Mutations in a nanobody designed against a Pseudomonas ABM domain-containing protein

The target was an ABM domain-containing protein from Pseudomonas, or possibly one domain of it: MAKLVRSIIELETQMDESLHLEILLLLNNIKKNSPRCAGGTFKKNPSSGEWLIELVWYDAASMLAHFSSKSLQVLLKLLASRCSRLSFGEVSNTATLSCAASA

The starting binder was a nanobody (VHH), numbered here sequentially along its chain: EVQLLESGGGLVQPGGSLRLSCAASGRIDSINYMAWFRQAPGKERELVSEIWSDGDIGYADSVKGRFTISRDNSKNTLYLQMNSLKPEDTAVYYCNAIILSGGWYTLYWGQGTLVTVSS

Backbone model:
């Protein structure tokens, strides 16, 4: 039926245990409140040292609605004050970020 | 390349007013979020006020009732009207925004504009 689509949030920050937990809790809230979200990962990219949040969506409309959602705004409020770099978009933009690695 | 340029800072007496502007230029497809932060010497940068694309607005408690954030979408410009200024408001004020450009939403910072409140 619908083609799965992927979004990614790239961020650079001084990650500590408290911030890592806050991000995980907000991501769980996004998944809980987004029935059209199929899942996601939160990993450090060993090549760049950046952190990557990847979310998988059942369709593009759900992904686009997420970009303007209140639950994402809550996450972005946390990240905007804590990160030196922050960007996000659809994975269809070509990048080496598809090589997401676990630590 | 997207750039944010702040203006409107200066020296003002306590009780005075200033209006800050932040103009976004470059390849701007849409703006998700804009905000004012400030940093006083020896202190951490703190959020002053913010506005989201859905119209949600926030203020720090220390400026609530004295400062008003607004934006002009036709000019991609953010404003901060600062009234009843106090010496404690002395800081460099930075504009910050999450802007869609070239398929990506990216966080940008301006260079800052100095506000000095002194008799």
């Amino acid at each position: 039926m619908a083609k799965l689509v992927r979004s990614i949030i790239e961020l650079e920050t001084q990650m500590d245990e408290s911030l890592h937990l806050e991000i995980l809790l907000l991501l769980n809230n996004i998944k809980k409140n987004s029935p059209r979200c199929a899942g996601g990962t939160f990993k450090k990219n060993p090549s760049s040292g950046e952190w990557l949040i990847e979310l998988v969506w059942y369709d593009a409309a759900s992904m686009l609605a997420h970009f303007s959602s209140k639950s994402l705004q809550v996450l972005l409020k946390l990240l905007a004050s804590r990160c030196s770099r922050l960007s996000f978009g659809e994975v269809s933009n070509t990048a080496t970020l598809s090589c997401a690695a676990s630590a | 390349e997207v750039q944010l340029l702040e203006s409107g800072g200066g020296l003002v007496q306590p009780g005075g007013s200033l209006r800050l502007s932040c103009a976004a230029s470059g390849r701007i497809d849409s703006i998700n979020y804009m905000a004012w932060f400030r940093q006083a010497p020896g202190k951490e940068r703190e959020l002053v006020s913010e506005i989201w694309s859905d119209g949600d607005i926030g203020y720090a408690d220390s400026v609530k009732g004295r400062f008003t954030i607004s934006r002009d979408n036709s000019k991609n410009t953010l404003y901060l009207q600062m009234n009843s200024l106090k010496p404690e408001d002395t800081a460099v004020y930075y504009c910050n925004a999450i802007i869609l450009s070239g398929g990506w939403y990216t966080l940008y910072w301006g260079q800052g504009t100095l506000v000095t409140v002194s008799s």

The site on the target combined a helical surface, including Phe67, Lys70, Gln73, Leu76, Lys77, Ala80 and Ser81, with strand residues Ile8 and Leu86 to Glu90. The binder's CDR2 faced Lys70, Gln73 and Lys77, while CDR3 ran along the strand. All structures and binding changes described here were computed rather than measured. Each candidate was made from, and compared with, the best design so far.

The first candidate, D54G in CDR2, was predicted to weaken binding. The binder's Asp54 had formed a salt bridge with target Lys70 and a hydrogen bond to Gln73, whereas glycine made no stable contact. Losing a carboxylate suited to both polar partners probably explained the decline.

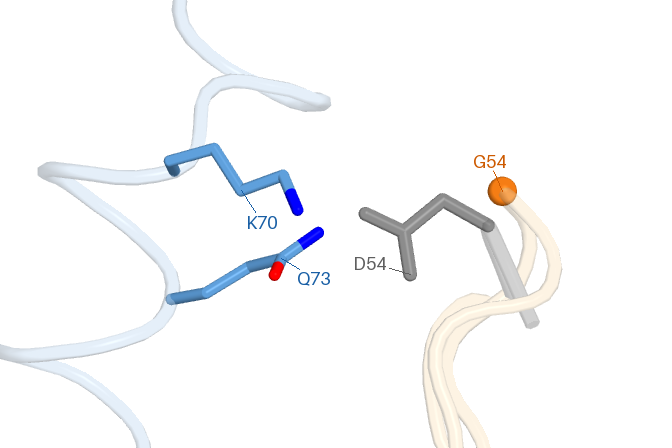
D54G beside target Lys70 and Gln73, with the old side chain in gray, the new one in orange and target residues in blue. The close-ups each come from a single predicted structure, whose polar contacts are dashed; some don't hold up in repeat predictions, and the text doesn't count them.

W52F, also in CDR2, was predicted to destabilize the complex. Trp52 had packed against target Gln73, Leu76 and Lys77, but phenylalanine reached only Gln73. With the surrounding binder residues unchanged, the smaller ring apparently left part of the helical surface uncovered.

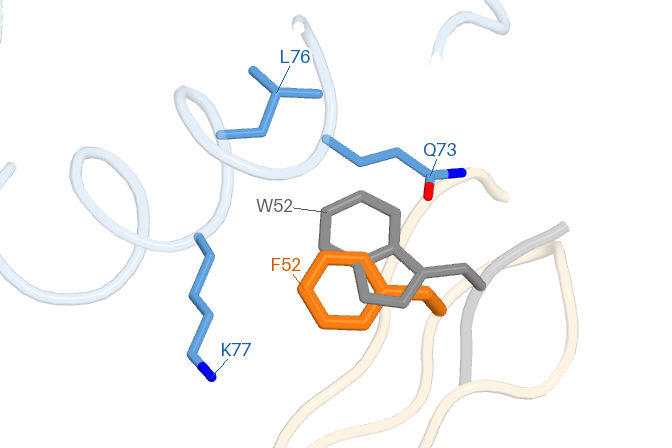
W52F with target Gln73, Leu76 and Lys77.

The combination of E50Q, I98V, G103R and T106N was predicted to be strongly deleterious. The binder's Glu50 had formed a salt bridge with target Lys77, Ile98 had packed on Leu76 and Phe88, Thr106 had rested on Ser87, and Gly103 had grazed Gly89. The candidate could not be placed reliably on the target, so its contacts were unknown and no single mutation could be blamed.

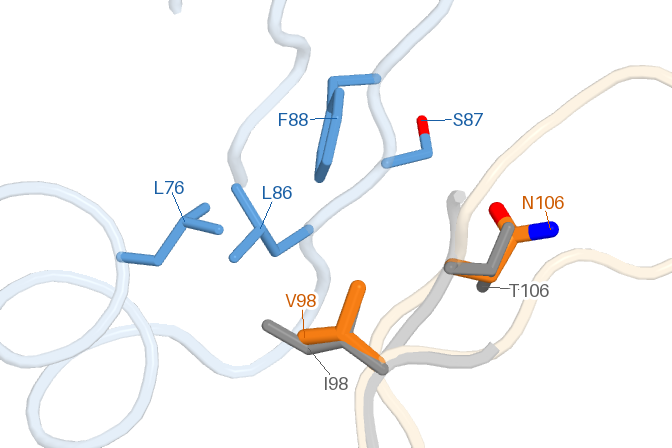
T106N and I98V with target Leu76, Leu86, Ser87 and Phe88.

In CDR3, W104Y was predicted to be harmful. Like tryptophan, tyrosine covered target Ser87, Phe88 and Gly89, but it gave up packing on Ile8 and instead hydrogen-bonded to Glu10. The broad indole's nonpolar contact seemed to be worth more than the new polar one.

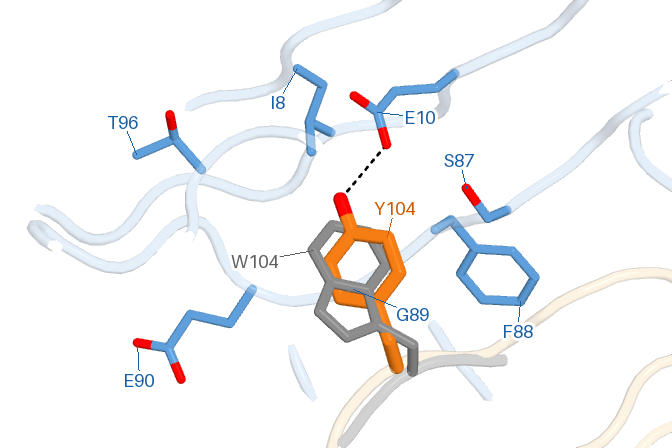
W104Y with target Ile8, Glu10 and Ser87 to Glu90.

Together, E50Y, D56E, Y105F and L107W were predicted to weaken binding greatly. The binder's Glu50 and Asp56 had paired with target Lys77 and Lys70, respectively. Tyr105 had packed on target Phe67 and Phe88, and Leu107 on Ala80 and Leu86. These two CDR3 residues had also made backbone-to-backbone hydrogen bonds with Phe88 and Leu86, as neighboring strands do in a sheet. No dependable binding mode emerged to show which change mattered.

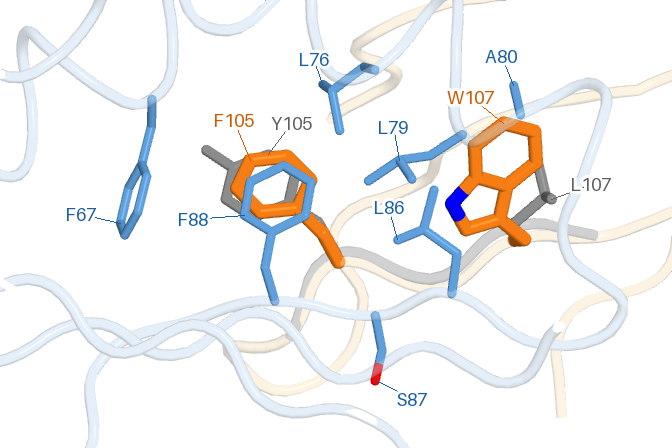
Y105F and L107W, laid onto the earlier design's pose, with target Phe67, Leu76, Ala80, Leu86 and Phe88.

A candidate carrying W52Y, D56S, Y105P and L107I was predicted to destabilize the complex severely, and its position on the target was uncertain. The mutations affected Trp52 on the helix, the salt bridge from Asp56 to target Lys70, and both strand-pairing residues. Proline lacks a backbone amide hydrogen and may have disrupted that pairing, although its effect was not isolated.

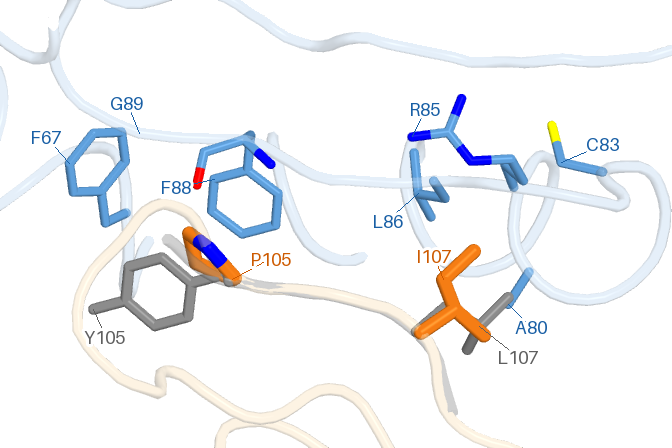
L107I and Y105P, laid onto the earlier design's pose, with target Phe67, Ala80, Leu86 and Phe88.

N32A, D56S, T106L and L107W were jointly predicted to be very harmful. Asn32 in CDR1 had only brushed target Phe67 and Leu76, while the other replaced residues had engaged Lys70, Ser87, Ala80 and Leu86. Lost charge and added bulk along the strand were both plausible causes, but without a trustworthy model of the complex they could not be separated.

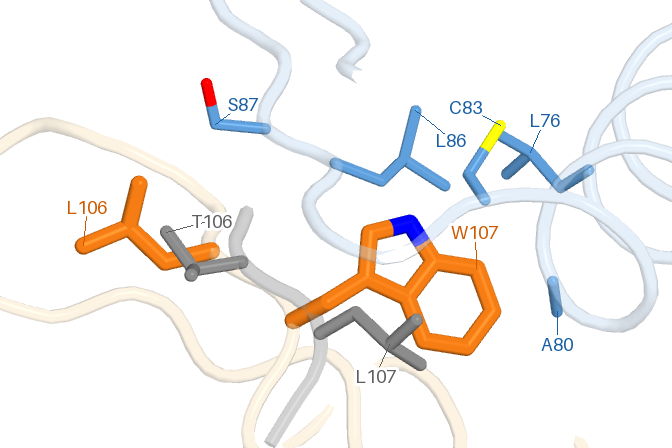
L107W and T106L with target Leu76, Ala80, Leu86 and Ser87.

On its own, Y105L was predicted to weaken binding sharply, leaving no well-defined bound arrangement. Leucine can make the same backbone hydrogen bonds as tyrosine, so the result pointed to the side chain. The flat ring against target Phe67 and Phe88 probably helped hold CDR3 in place.

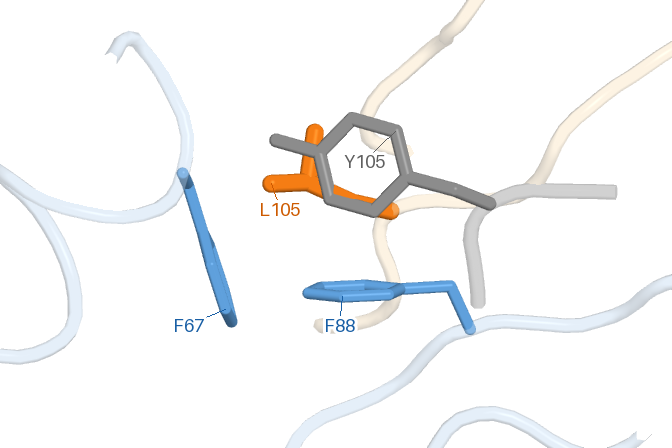
Y105L with target Phe67 and Phe88.

The single mutation L107F was predicted to be highly deleterious. Leu107 had fitted against target Ala80 and Leu86, where helix and strand meet, and the candidate had no reliable placement. A rigid ring may have been the wrong shape for this space. The starting sequence remained the best design so far.

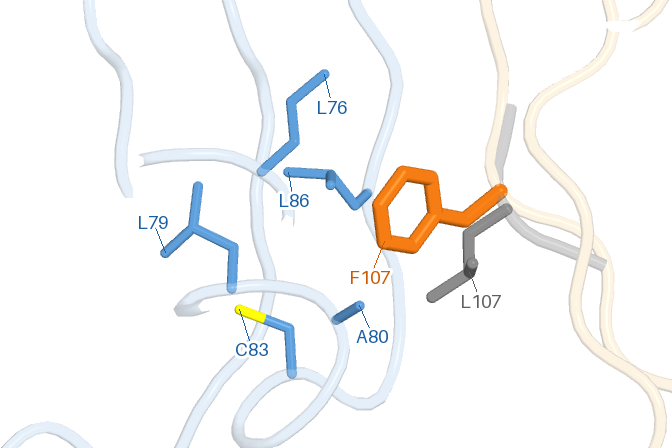
L107F with target Leu76, Leu79, Ala80, Cys83 and Leu86.

Y33W in CDR1 was predicted to strengthen binding. Tyr33 had scarcely reached target Ala80, whereas tryptophan packed against it. The larger ring probably filled room left by alanine's small side chain. This mutation was carried forward.

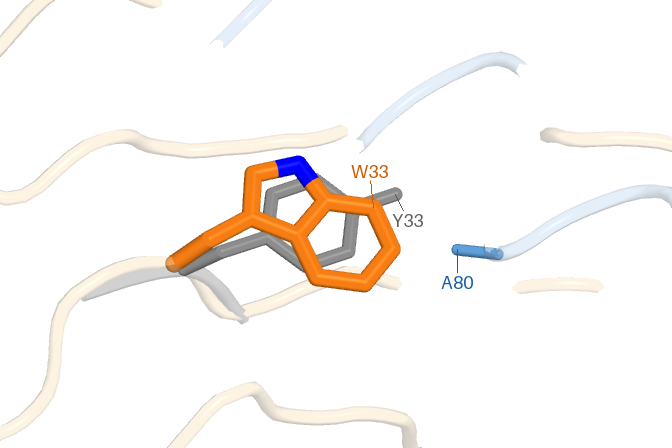
Y33W with target Ala80.

At the adjacent position, N32Y was predicted to stabilize the complex substantially. In the Trp33 design, Asn32 had hydrogen-bonded to the backbone of target Phe67. Tyrosine kept such a bond and added packing on Leu76 and Phe88, suggesting that this hydrophobic patch preferred a larger, less polar partner than asparagine. The best design so far now held Y33W and N32Y.

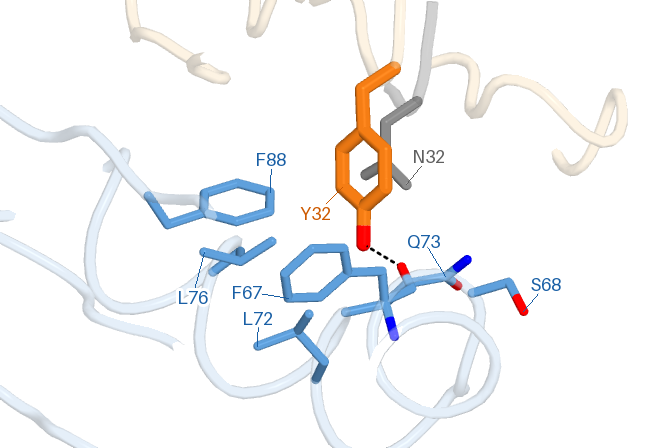
N32Y with target Phe67, Leu72, Gln73, Leu76 and Phe88.

Combining Y32I, W52K, T106V and L107F was predicted to destabilize the complex markedly, and no credible binding mode was obtained. The candidate replaced Tyr32 on the hydrophobic patch, Trp52, which by then packed only on target Gln73, and Thr106 and Leu107 on the strand. It also put a positive charge near the target's lysines. The earlier result for L107F made that mutation a likely contributor.

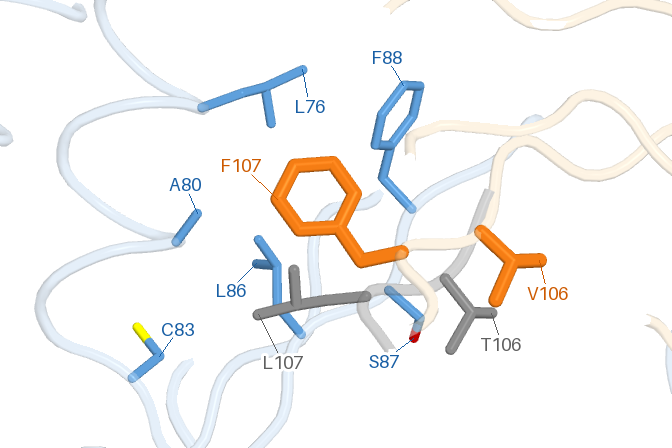
L107F and T106V with target Leu76, Ala80, Leu86, Ser87 and Phe88.

The set Y32L, W33Y, D56N and W104R was predicted to be deleterious. The binder's Leu32 and Tyr33 made only glancing contacts where their predecessors had packed, and Asn56 lost the salt bridge to target Lys70. Arg104 formed a salt bridge with Glu10, hydrogen-bonded to Ser87 and stayed against Phe88, but left Ile8 and Gly89.

Elsewhere, the binder's Trp52 regained target Leu76, and Asp54 and Tyr105 gained hydrogen bonds to Gln73 and Ser87. However, Tyr105 lost its packing on Phe67, and Thr106 its packing on Ser87. The added polar contacts apparently did not offset the reduced packing, although no mutation could be singled out.

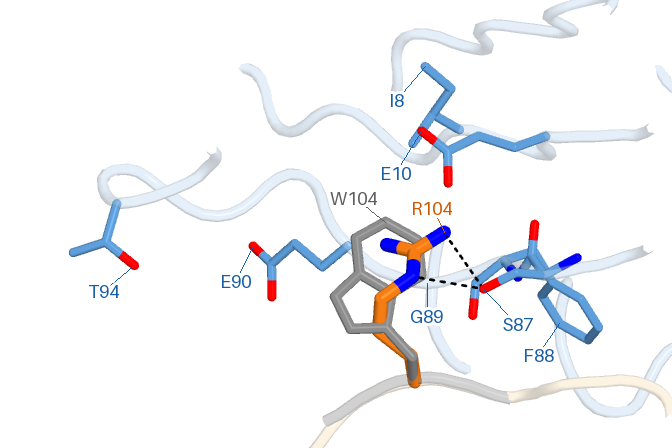
W104R with target Ile8, Glu10 and Ser87 to Glu90.

Y32L, D54S, W104V and Y105T together were predicted to weaken binding drastically, with the binder's placement left unresolved. They removed the salt bridge from Asp54 to target Lys70 and the aromatic rings around target Phe88. Single mutations at binder positions 54, 104 and 105 had each been unfavorable, so several losses may have accumulated.

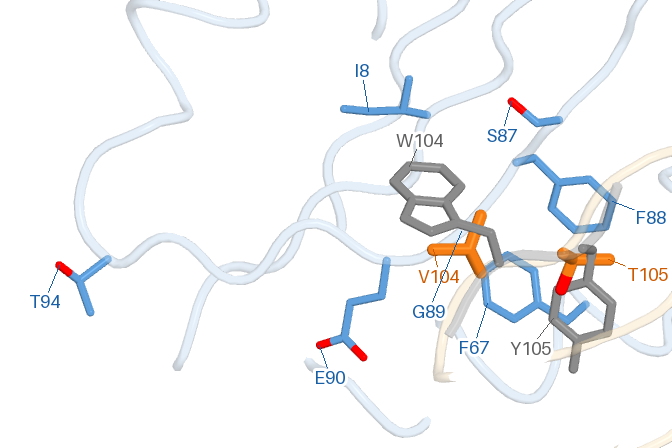
W104V and Y105T with target Ile8, Phe67 and Ser87 to Glu90.

A candidate with E50W, W52F, D56N and I57Q, all in CDR2, was predicted to be beneficial. Trp50 packed on target Lys77 without the salt bridge that glutamate had made, and Phe52 kept the contact with Gln73. Asn56 exchanged the salt bridge to Lys70 for a hydrogen bond to Gln73. Position 57 had no stable target contact before or after. In addition, the binder's Trp33 gained packing on Lys77, while Asp54 and Asn96 gained hydrogen bonds to Gln73 and the Ala80 backbone, respectively.

Aromatic rings can lie along a lysine's hydrocarbon chain, which may have made up for the lost charges. W52F also had less to lose here than in the starting design, since Trp52 no longer packed on target Leu76 or Lys77. The gain could be assigned only to the group, and all four mutations were kept.

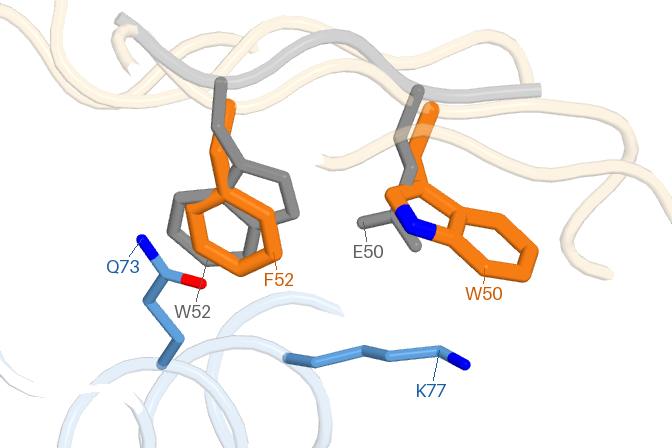
W52F and E50W with target Gln73 and Lys77.

Y32L alone was predicted to be neutral. Leucine lost the hydrogen bond to the backbone of target Phe67 and touched Leu76 and Phe88 only lightly. The binder's Phe52 and Ile98 gained packing on Leu76, which may have compensated. Tyrosine therefore appeared replaceable in this setting, but it was retained.

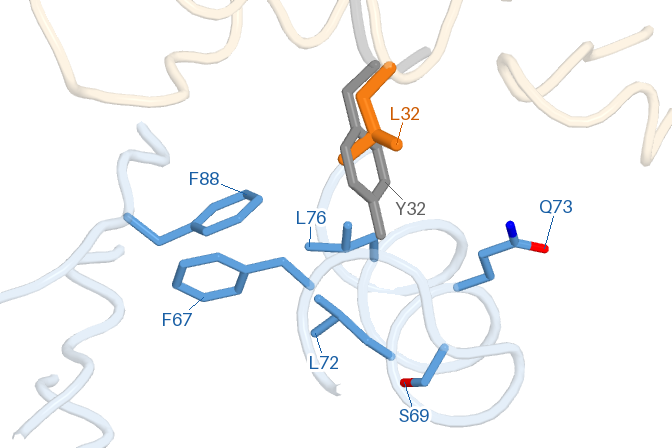
Y32L with target Phe67, Gln73, Leu76 and Phe88.

The best design overall carried N32Y, Y33W, E50W, W52F, D56N and I57Q. Its interface was modelled with confidence, and it was predicted to bind much more strongly than the starting nanobody.

Its sequence was: EVQLLESGGGLVQPGGSLRLSCAASGRIDSIYWMAWFRQAPGKERELVSWIFSDGNQGYADSVKGRFTISRDNSKNTLYLQMNSLKPEDTAVYYCNAIILSGGWYTLYWGQGTLVTVSS

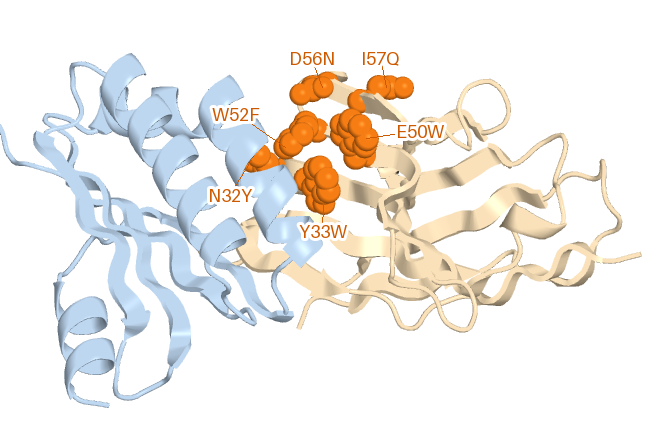
The whole final complex, with the target in pale blue, the binder in pale orange and side chains that differ from the start as orange spheres.

For this target, the predictions favored a CDR3 paired with the backbone of target Leu86 and Phe88. Its preferred side chains were the broad Trp104 reaching target Ile8, the aromatic Tyr105 on Phe88, and the aliphatic Leu107 against Ala80 and Leu86. In CDR1, they favored tryptophan at position 33 over target Ala80, and a sizeable, largely nonpolar residue at position 32 near Leu76 and Phe88, where leucine did about as well as tyrosine.

In CDR2, the predictions favored keeping the acidic Asp54 beside target Lys70 and Gln73. The salt bridges from binder positions 50 and 56 proved dispensable within a combination that gave aromatic packing on Lys77 and hydrogen bonding to Gln73. The changes to avoid, by these predictions, were removing the side chain at position 54, shrinking the ring at 52 without other changes, trading packing for polar contacts at 104, replacing the ring at 105 with leucine, and introducing a ring at 107.